Side-chain replacements in a minibinder against a conserved Clostridium protein

The target was a conserved protein from Clostridium.

Target sequence: MVIENLMKTKLGDSKKSNYFYRLIKNNLDIICRWDIVQIQSYGIEIERQDIFNEKLVDICRDCVKNISPDRYKVHNLLRLLYTKEVSPIHLVDIIGDYVDDYAMDFDKQIKTMAY

Starting minibinder sequence: SKPSKEEAIELIKEAERVLFEEYPKEYGIILRALEKALKEGGMDEELIEAAMMSPDEAYEYIMERYKDKPVAGQGALLVLGYVFKKLNQ

Predicted complex (target, then binder):
């Protein structure tokens, strides 16, 4: 479920790129005694639409659905991606650089539910 | 029946490949946390040992061994869930 959507347009000569930065609310499936239990989590989608001479010529999109259960942390990341005009092609790599930080956010909830 | 060590290793590799290919958007953080634990923490032998246990024994073993890294532990359980499903076919 998309719960935030930021848009930024980059203009050039006869060329226009629309960037969308979306906060997504999801459920993450975790394993508890071989059963599935769900926790609420937040993710990010980035989309770029390239328009040439008033025609849509390309769409690039990527998404990471379950980044952190902390809405505030994912919102702050979303605004950073928006401010720095990050392309969809870099989303997964940026999140990968902070895996330990985001994993720690889930650790607390998983310990409560699974342990 | 219990797999050999070599069979367990091959099934774990297959499980990792399938999970990374089919669920990168859903489980990306979990799978990357597992990858780090296996490479940096030396927990690959523990995952192999667990694959050679019963599912209930493996669950308890993983929960104890990964208690300080529960997200990586979830990754281990995803891999073992795949392995046990394959062994039960």
């Amino acid at each position: 479920m998309v719960i935030e959507n930021l848009m930024k347009t980059k203009l050039g000569d006869s060329k226009k790129s629309n960037y969308f930065y979306r906060l997504i609310k999801n459920n993450l499936d975790i394993i508890c005694r071989w059963d599935i239990v769900q926790i609420q989590s937040y993710g990010i989608e980035i989309e770029r639409q390239d328009i040439f001479n008033e025609k849509l010529v390309d769409i690039c999109r990527d998404c990471v659905k379950n980044i952190s259960p902390d809405r505030y942390k994912v919102h702050n990341l979303l605004r950073l991606l928006y401010t720095k005009e990050v392309s969809p092609i870099h989303l997964v790599d940026i999140i990968g650089d902070y895996v330990d930080d985001y994993a720690m956010d889930f650790d607390k909830q998983i310990k409560t539910m699974a342990y | 029946s219990k797999p050999s060590k070599e069979e367990a290793i091959e099934l774990i590799k297959e499980a990792e490949r399938v999970l990374f290919e089919e669920y990168p958007k859903e489980y990306g953080i979990i799978l990357r946390a597992l990858e780090k634990a296996l490479k940096e923490g030396g927990m690959d032998e523990e995952l192999i040992e667990a694959a050679m246990m019963s599912p209930d024994e493996a669950y308890e073993y993983i929960m104890e061994r990964y208690k300080d890294k529960p997200v990586a532990g979830q990754g281990a359980l995803l891999v073992l869930g795949y392995v046990f499903k394959k062994l039960n076919q």

Every structure and every effect on binding described here was predicted by computation, not measured.

Round 1 made the replacement p.Tyr59Phe in helix 4 of the binder, and it ranked worse than the starting design, which remained the running best. Both rings lay against target Cys32, Arg33 and Trp34, but phenylalanine lacked the hydroxyl needed for tyrosine's hydrogen bond to the Arg33 backbone. That loss probably mattered, although binder Lys25 and Glu26 also shed contacts.

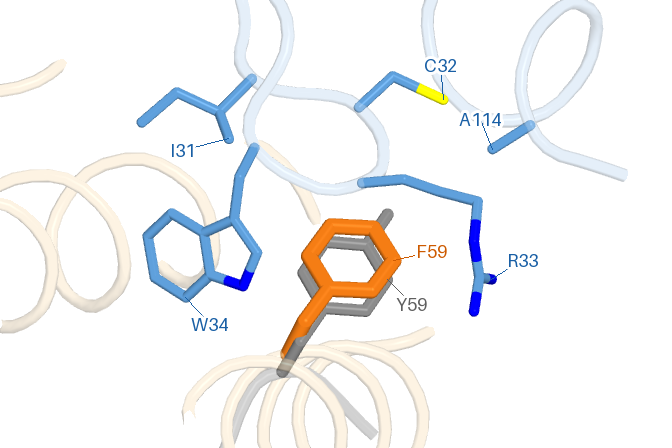
Binder p.Tyr59Phe beside target Cys32, Arg33 and Trp34, with the old side chain gray, the new one orange and target residues blue. Throughout, dashed lines are the polar contacts of just the one model drawn; some don't hold up in repeat predictions, and the text doesn't count them.

Round 2 tried p.Tyr59Asn at the same position, and predicted binding was far weaker. Asparagine only grazed target Trp34, reproducing neither tyrosine's packing nor its hydrogen bond, and the salt bridge from binder Glu60 to target Arg33 disappeared. A short polar side chain apparently could not stand in for the ring.

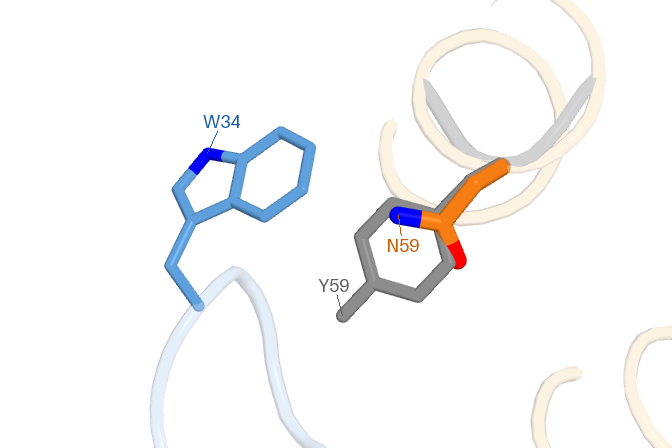
Binder p.Tyr59Asn near target Trp34, with the old binder laid onto the new pose.

In round 3, p.Val71Gln in helix 5 underperformed by a wide margin in silico. Valine had nestled against Ala103, Phe106 and Asp107 on a target helix, with its backbone hydrogen-bonded to Asp107. Glutamine made a hydrogen bond to Asp107 but lost the packing, suggesting that this spot suited a compact, nonpolar group.

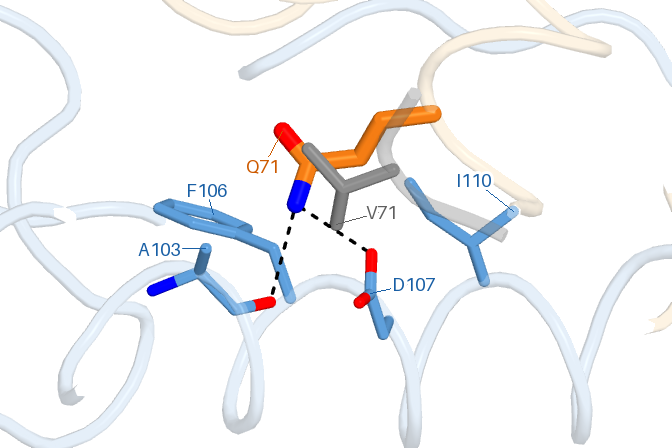
Binder p.Val71Gln with target Ala103, Phe106, Asp107 and Ile110.

Round 4 introduced p.Gln74Leu, also in helix 5, and ranked far worse. Glutamine had rested on target Ile30, Ile31 and Ile110 while hydrogen-bonding to the Ile31 backbone. Leucine merely brushed Ile31. A cluster of isoleucines might seem to invite a hydrophobic partner, but the backbone of a strand carries polar groups that leucine's side chain cannot satisfy.

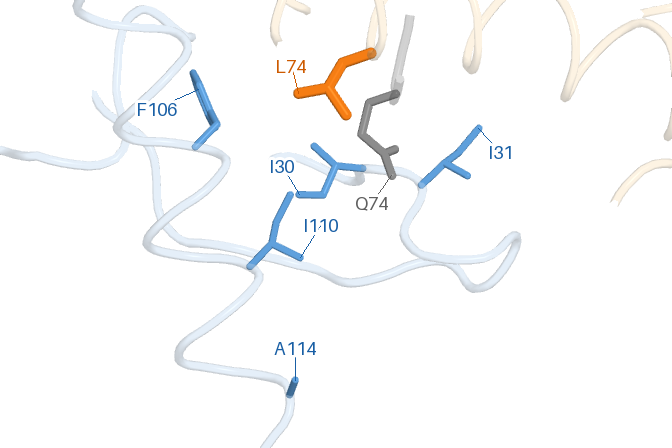
Binder p.Gln74Leu with target Ile30, Ile31 and Ile110.

With p.Lys25Asn, in a binder loop, round 5 left predicted binding about the same. Like lysine, asparagine touched target Cys63 and formed a backbone-to-backbone hydrogen bond with target Lys65. Such a bond uses no side-chain atoms, which may explain the tolerance. The replacement was not carried forward.

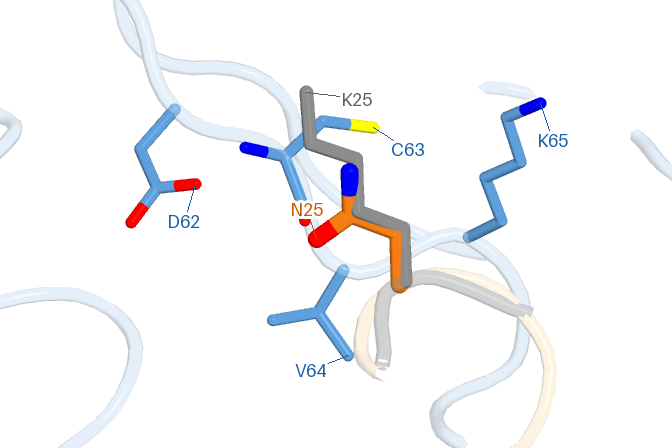
Binder p.Lys25Asn beside target Asp62, Cys63, Val64 and Lys65.

Round 6 placed p.Asp56Tyr in helix 4, and the design ranked about level with the running best. Neither residue made more than glancing contact with target Trp34, so the added ring found little to do. Elsewhere, binder Lys67 and Asp68 gained contacts while binder Lys25 and Glu26 lost some. Aspartate stayed.

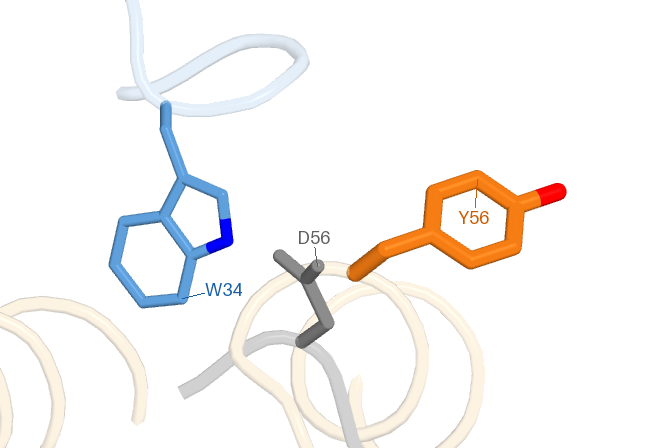
Binder p.Asp56Tyr near target Trp34.

Round 7 tested p.Pro70His in helix 5, which underperformed in silico. Proline had sat against target Asp107, Ile110 and Lys111. Histidine kept those partners, reached target Tyr115 and added a hydrogen bond from its backbone to Asp107. These local gains did not explain the result; proline's rigidity may have helped to shape this part of the binder.

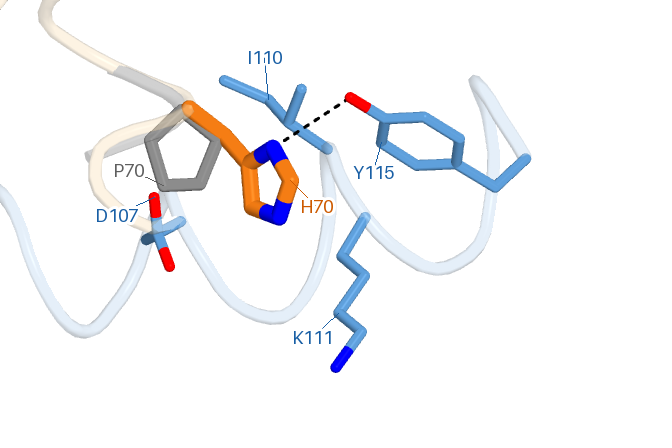
Binder p.Pro70His with target Asp107, Ile110, Lys111 and Tyr115.

In round 8, p.Gln74Ile made predicted binding far weaker. Isoleucine retained contact with target Ile30 but gave up glutamine's packing against Ile31 and Ile110, along with the hydrogen bond to the Ile31 backbone. Together with the leucine result, this suggested that glutamine's reach and polar amide tip served the site better than hydrophobic bulk.

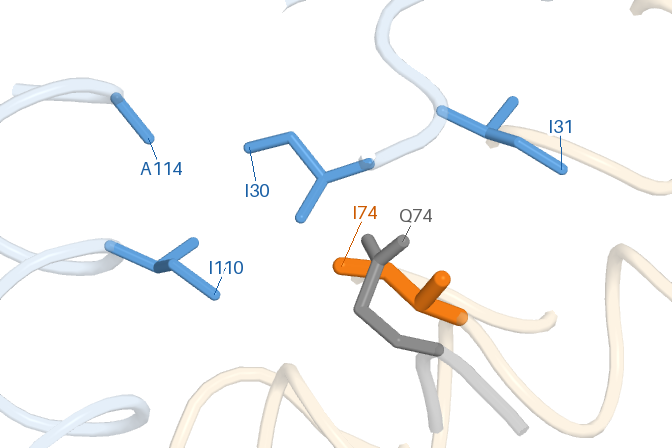
Binder p.Gln74Ile with target Ile30, Ile31, Ile110 and Ala114.

Round 9 brought p.Ala33Asp into helix 2, with essentially no change in rank. Alanine had only skimmed target Val99 and Ala103, and aspartate put a negative charge near the likewise negative target Asp107. New salt bridges, from binder Arg32 to target Asp100 and binder Asp68 to target Lys111, may have offset any repulsion. The replacement was not kept.

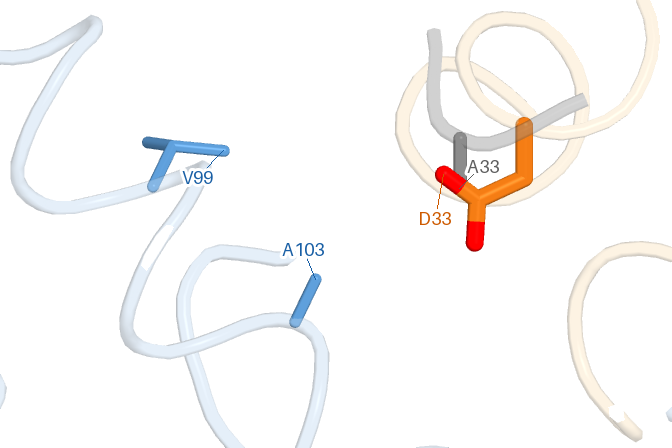
Binder p.Ala33Asp near target Val99 and Ala103.

The replacement in round 10, p.Pro70Asn, ranked worse. Asparagine preserved proline's contacts with target Asp107, Ile110 and Lys111 and added hydrogen bonding to Asp107, while binder Lys25 and Glu26 lost contacts. As with histidine, extra local interactions brought no benefit, consistent with a role for the ring by which proline restrains its own backbone.

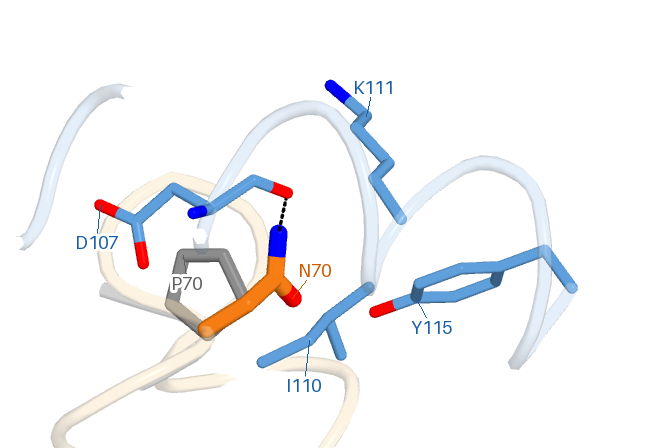
Binder p.Pro70Asn with target Asp107, Ile110, Lys111 and Tyr115.

Round 11 made p.Ile29Pro in helix 2, and it outperformed the running best in silico. Isoleucine had contacted target Ile67, Tyr102 and Ala103, whereas proline settled against Asn66 and Phe106. Binder Arg32 gained a hydrogen bond to the backbone of target Gly96 and a salt bridge with target Asp100, and binder Lys67 reached target Tyr115. In exchange, binder Lys25 let go of target Cys63 and Lys65, and binder Glu26 lost its salt bridge to Lys65. Proline is often well accommodated in the first turn of a helix, and here it may have seated the helix more favorably. This design became the running best.

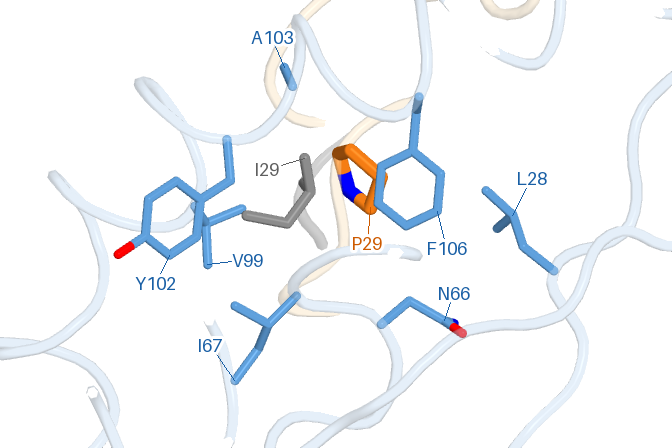
Binder p.Ile29Pro with target Asn66, Ile67, Tyr102, Ala103 and Phe106.

On that background, round 12 added p.Asp56Glu, and predicted binding was weaker. Glutamate, like aspartate, scarcely met target Trp34, so the local contacts offered no explanation. Farther away, binder Arg32 lost its hydrogen bond to target Gly96, while binder Gln74 picked up contact with target Ile110.

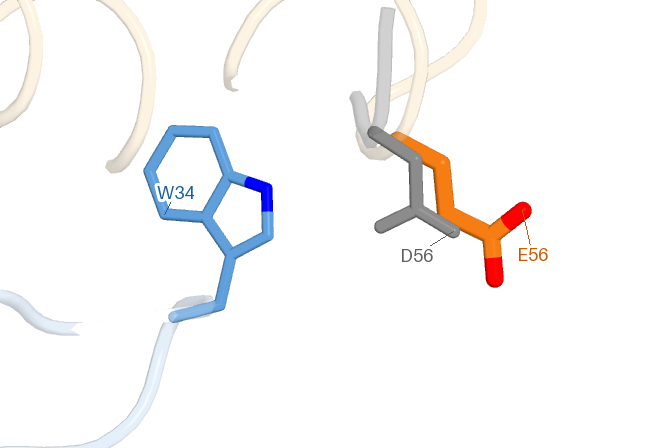
Binder p.Asp56Glu near target Trp34.

Round 13 put p.Gly28Leu into helix 2, and the design ranked better. Glycine, having no side chain, had hardly reached target Val99. Leucine lay against both Val64 on a target strand and Val99 on a target helix, probably burying nonpolar surface between them. Binder Lys25 also gained packing and a salt bridge with target Asp62, and binder Tyr27 met target Leu28. The replacement joined p.Ile29Pro in the running best.

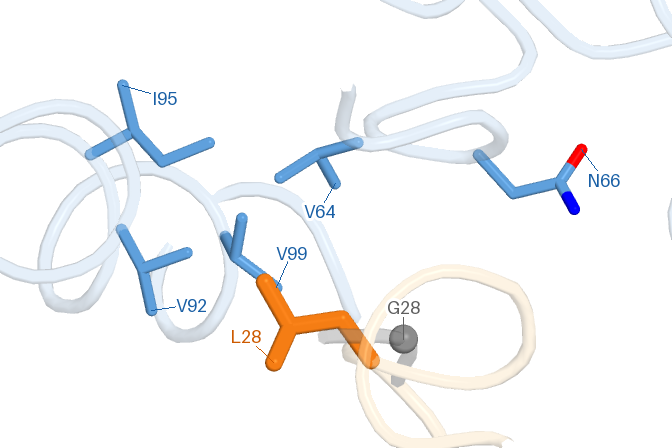
Binder p.Gly28Leu with target Val64, Val92, Ile95 and Val99.

In round 14, p.Lys25Ala performed about equally in silico. In the running best, lysine touched target Asp62, Cys63, Val64 and Val92, formed a salt bridge with Asp62 and again paired its backbone with that of target Lys65. Alanine kept only the backbone bond. Lysine's side chain thus seemed dispensable, perhaps because binder Glu26 gained a salt bridge with target Lys65 and binder Leu28 reached target Val92. The running best was unchanged.

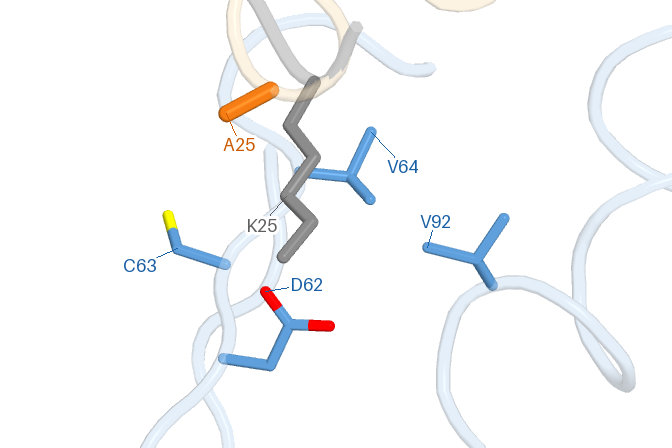
Binder p.Lys25Ala beside target Asp62, Cys63, Val64 and Val92.

Round 15 tried p.Tyr59Ile, which ranked far worse. Of tyrosine's interactions with target Cys32, Arg33 and Trp34, only packing against Arg33 survived. Binder Pro55 and Leu77 also lost hold of Trp34, and new contacts from binder Glu60 and Met63 evidently did not compensate. Since phenylalanine had cost less than asparagine or isoleucine, the aromatic ring appeared central, with the hydroxyl adding to it.

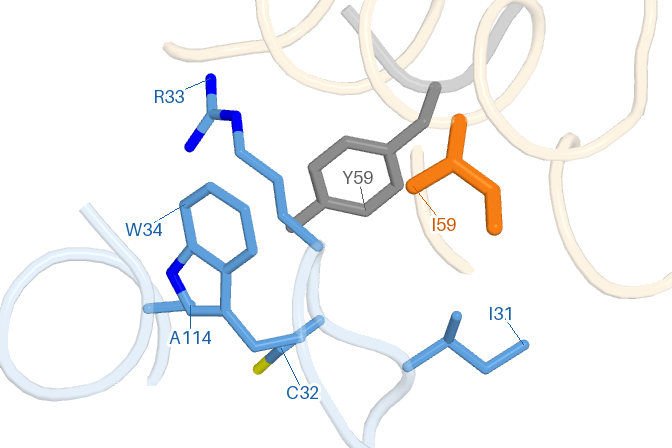
Binder p.Tyr59Ile with target Cys32, Arg33 and Trp34.

With p.Lys25Ile in round 16, predicted binding became far weaker. Isoleucine held no consistent contact with the target, losing even the backbone bond to target Lys65 that asparagine and alanine had preserved, and binder Met63 parted from target Ala114. Isoleucine branches next to the backbone and may have distorted the loop. The missing bond alone was an unlikely cause, since other designs had lost it without ranking worse.

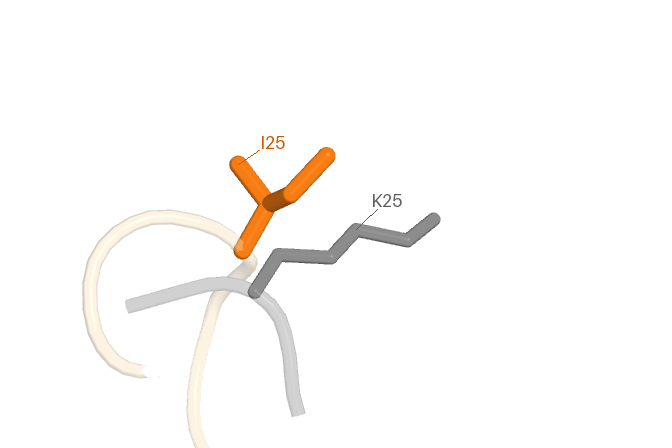
Binder p.Lys25Ile, with the old binder laid onto the new pose and no target residue near enough to draw.

Round 17 introduced p.Leu77Tyr in helix 5, and it underperformed greatly in silico. Leucine had fitted against target Ile31 and Trp34. With tyrosine, the binder could not be placed reliably on the target, leaving no new contacts to interpret. The larger ring may simply have been too bulky for the space.

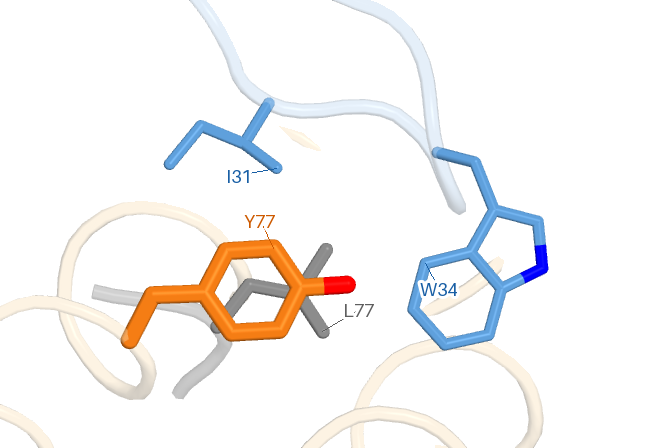
Binder p.Leu77Tyr with target Ile31 and Trp34.

The best design overall carried p.Gly28Leu and p.Ile29Pro. It ranked far better than the starting design, and its interface was predicted with confidence.

Final sequence: SKPSKEEAIELIKEAERVLFEEYPKEYLPILRALEKALKEGGMDEELIEAAMMSPDEAYEYIMERYKDKPVAGQGALLVLGYVFKKLNQ

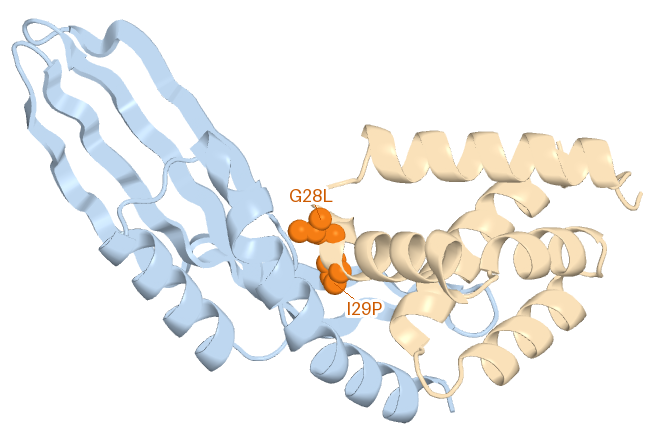
The whole final complex, with the target pale blue, the binder pale orange and the side chains from p.Gly28Leu and p.Ile29Pro as orange spheres.

The predictions favored a binder that met the target's Ile30 to Trp34 stretch with both close packing and hydrogen bonds to its backbone. On the binder, that meant a hydroxyl-bearing ring at Tyr59, a long amide at Gln74 and a moderately sized nonpolar side chain at Leu77. Against the target's helical surface around Asp107, they favored the binder's rigid Pro70 and compact Val71. The gains came early in binder helix 2, where hydrophobic Leu28 spanned target Val64 and Val99, and Pro29 met target Asn66, Val99 and Phe106.

The predictions disfavored removing the ring or hydroxyl at binder position 59, aliphatic residues at 74, glutamine at 71, histidine or asparagine at 70, and tyrosine at 77. Binder position 25 tolerated asparagine and alanine but not isoleucine. At the fringe, replacements at binder positions 33 and 56 offered no gain, and glutamate at 56 ranked worse. Overall, the predictions seemed to reward side chains whose shape and polarity fitted their site more than added contacts as such.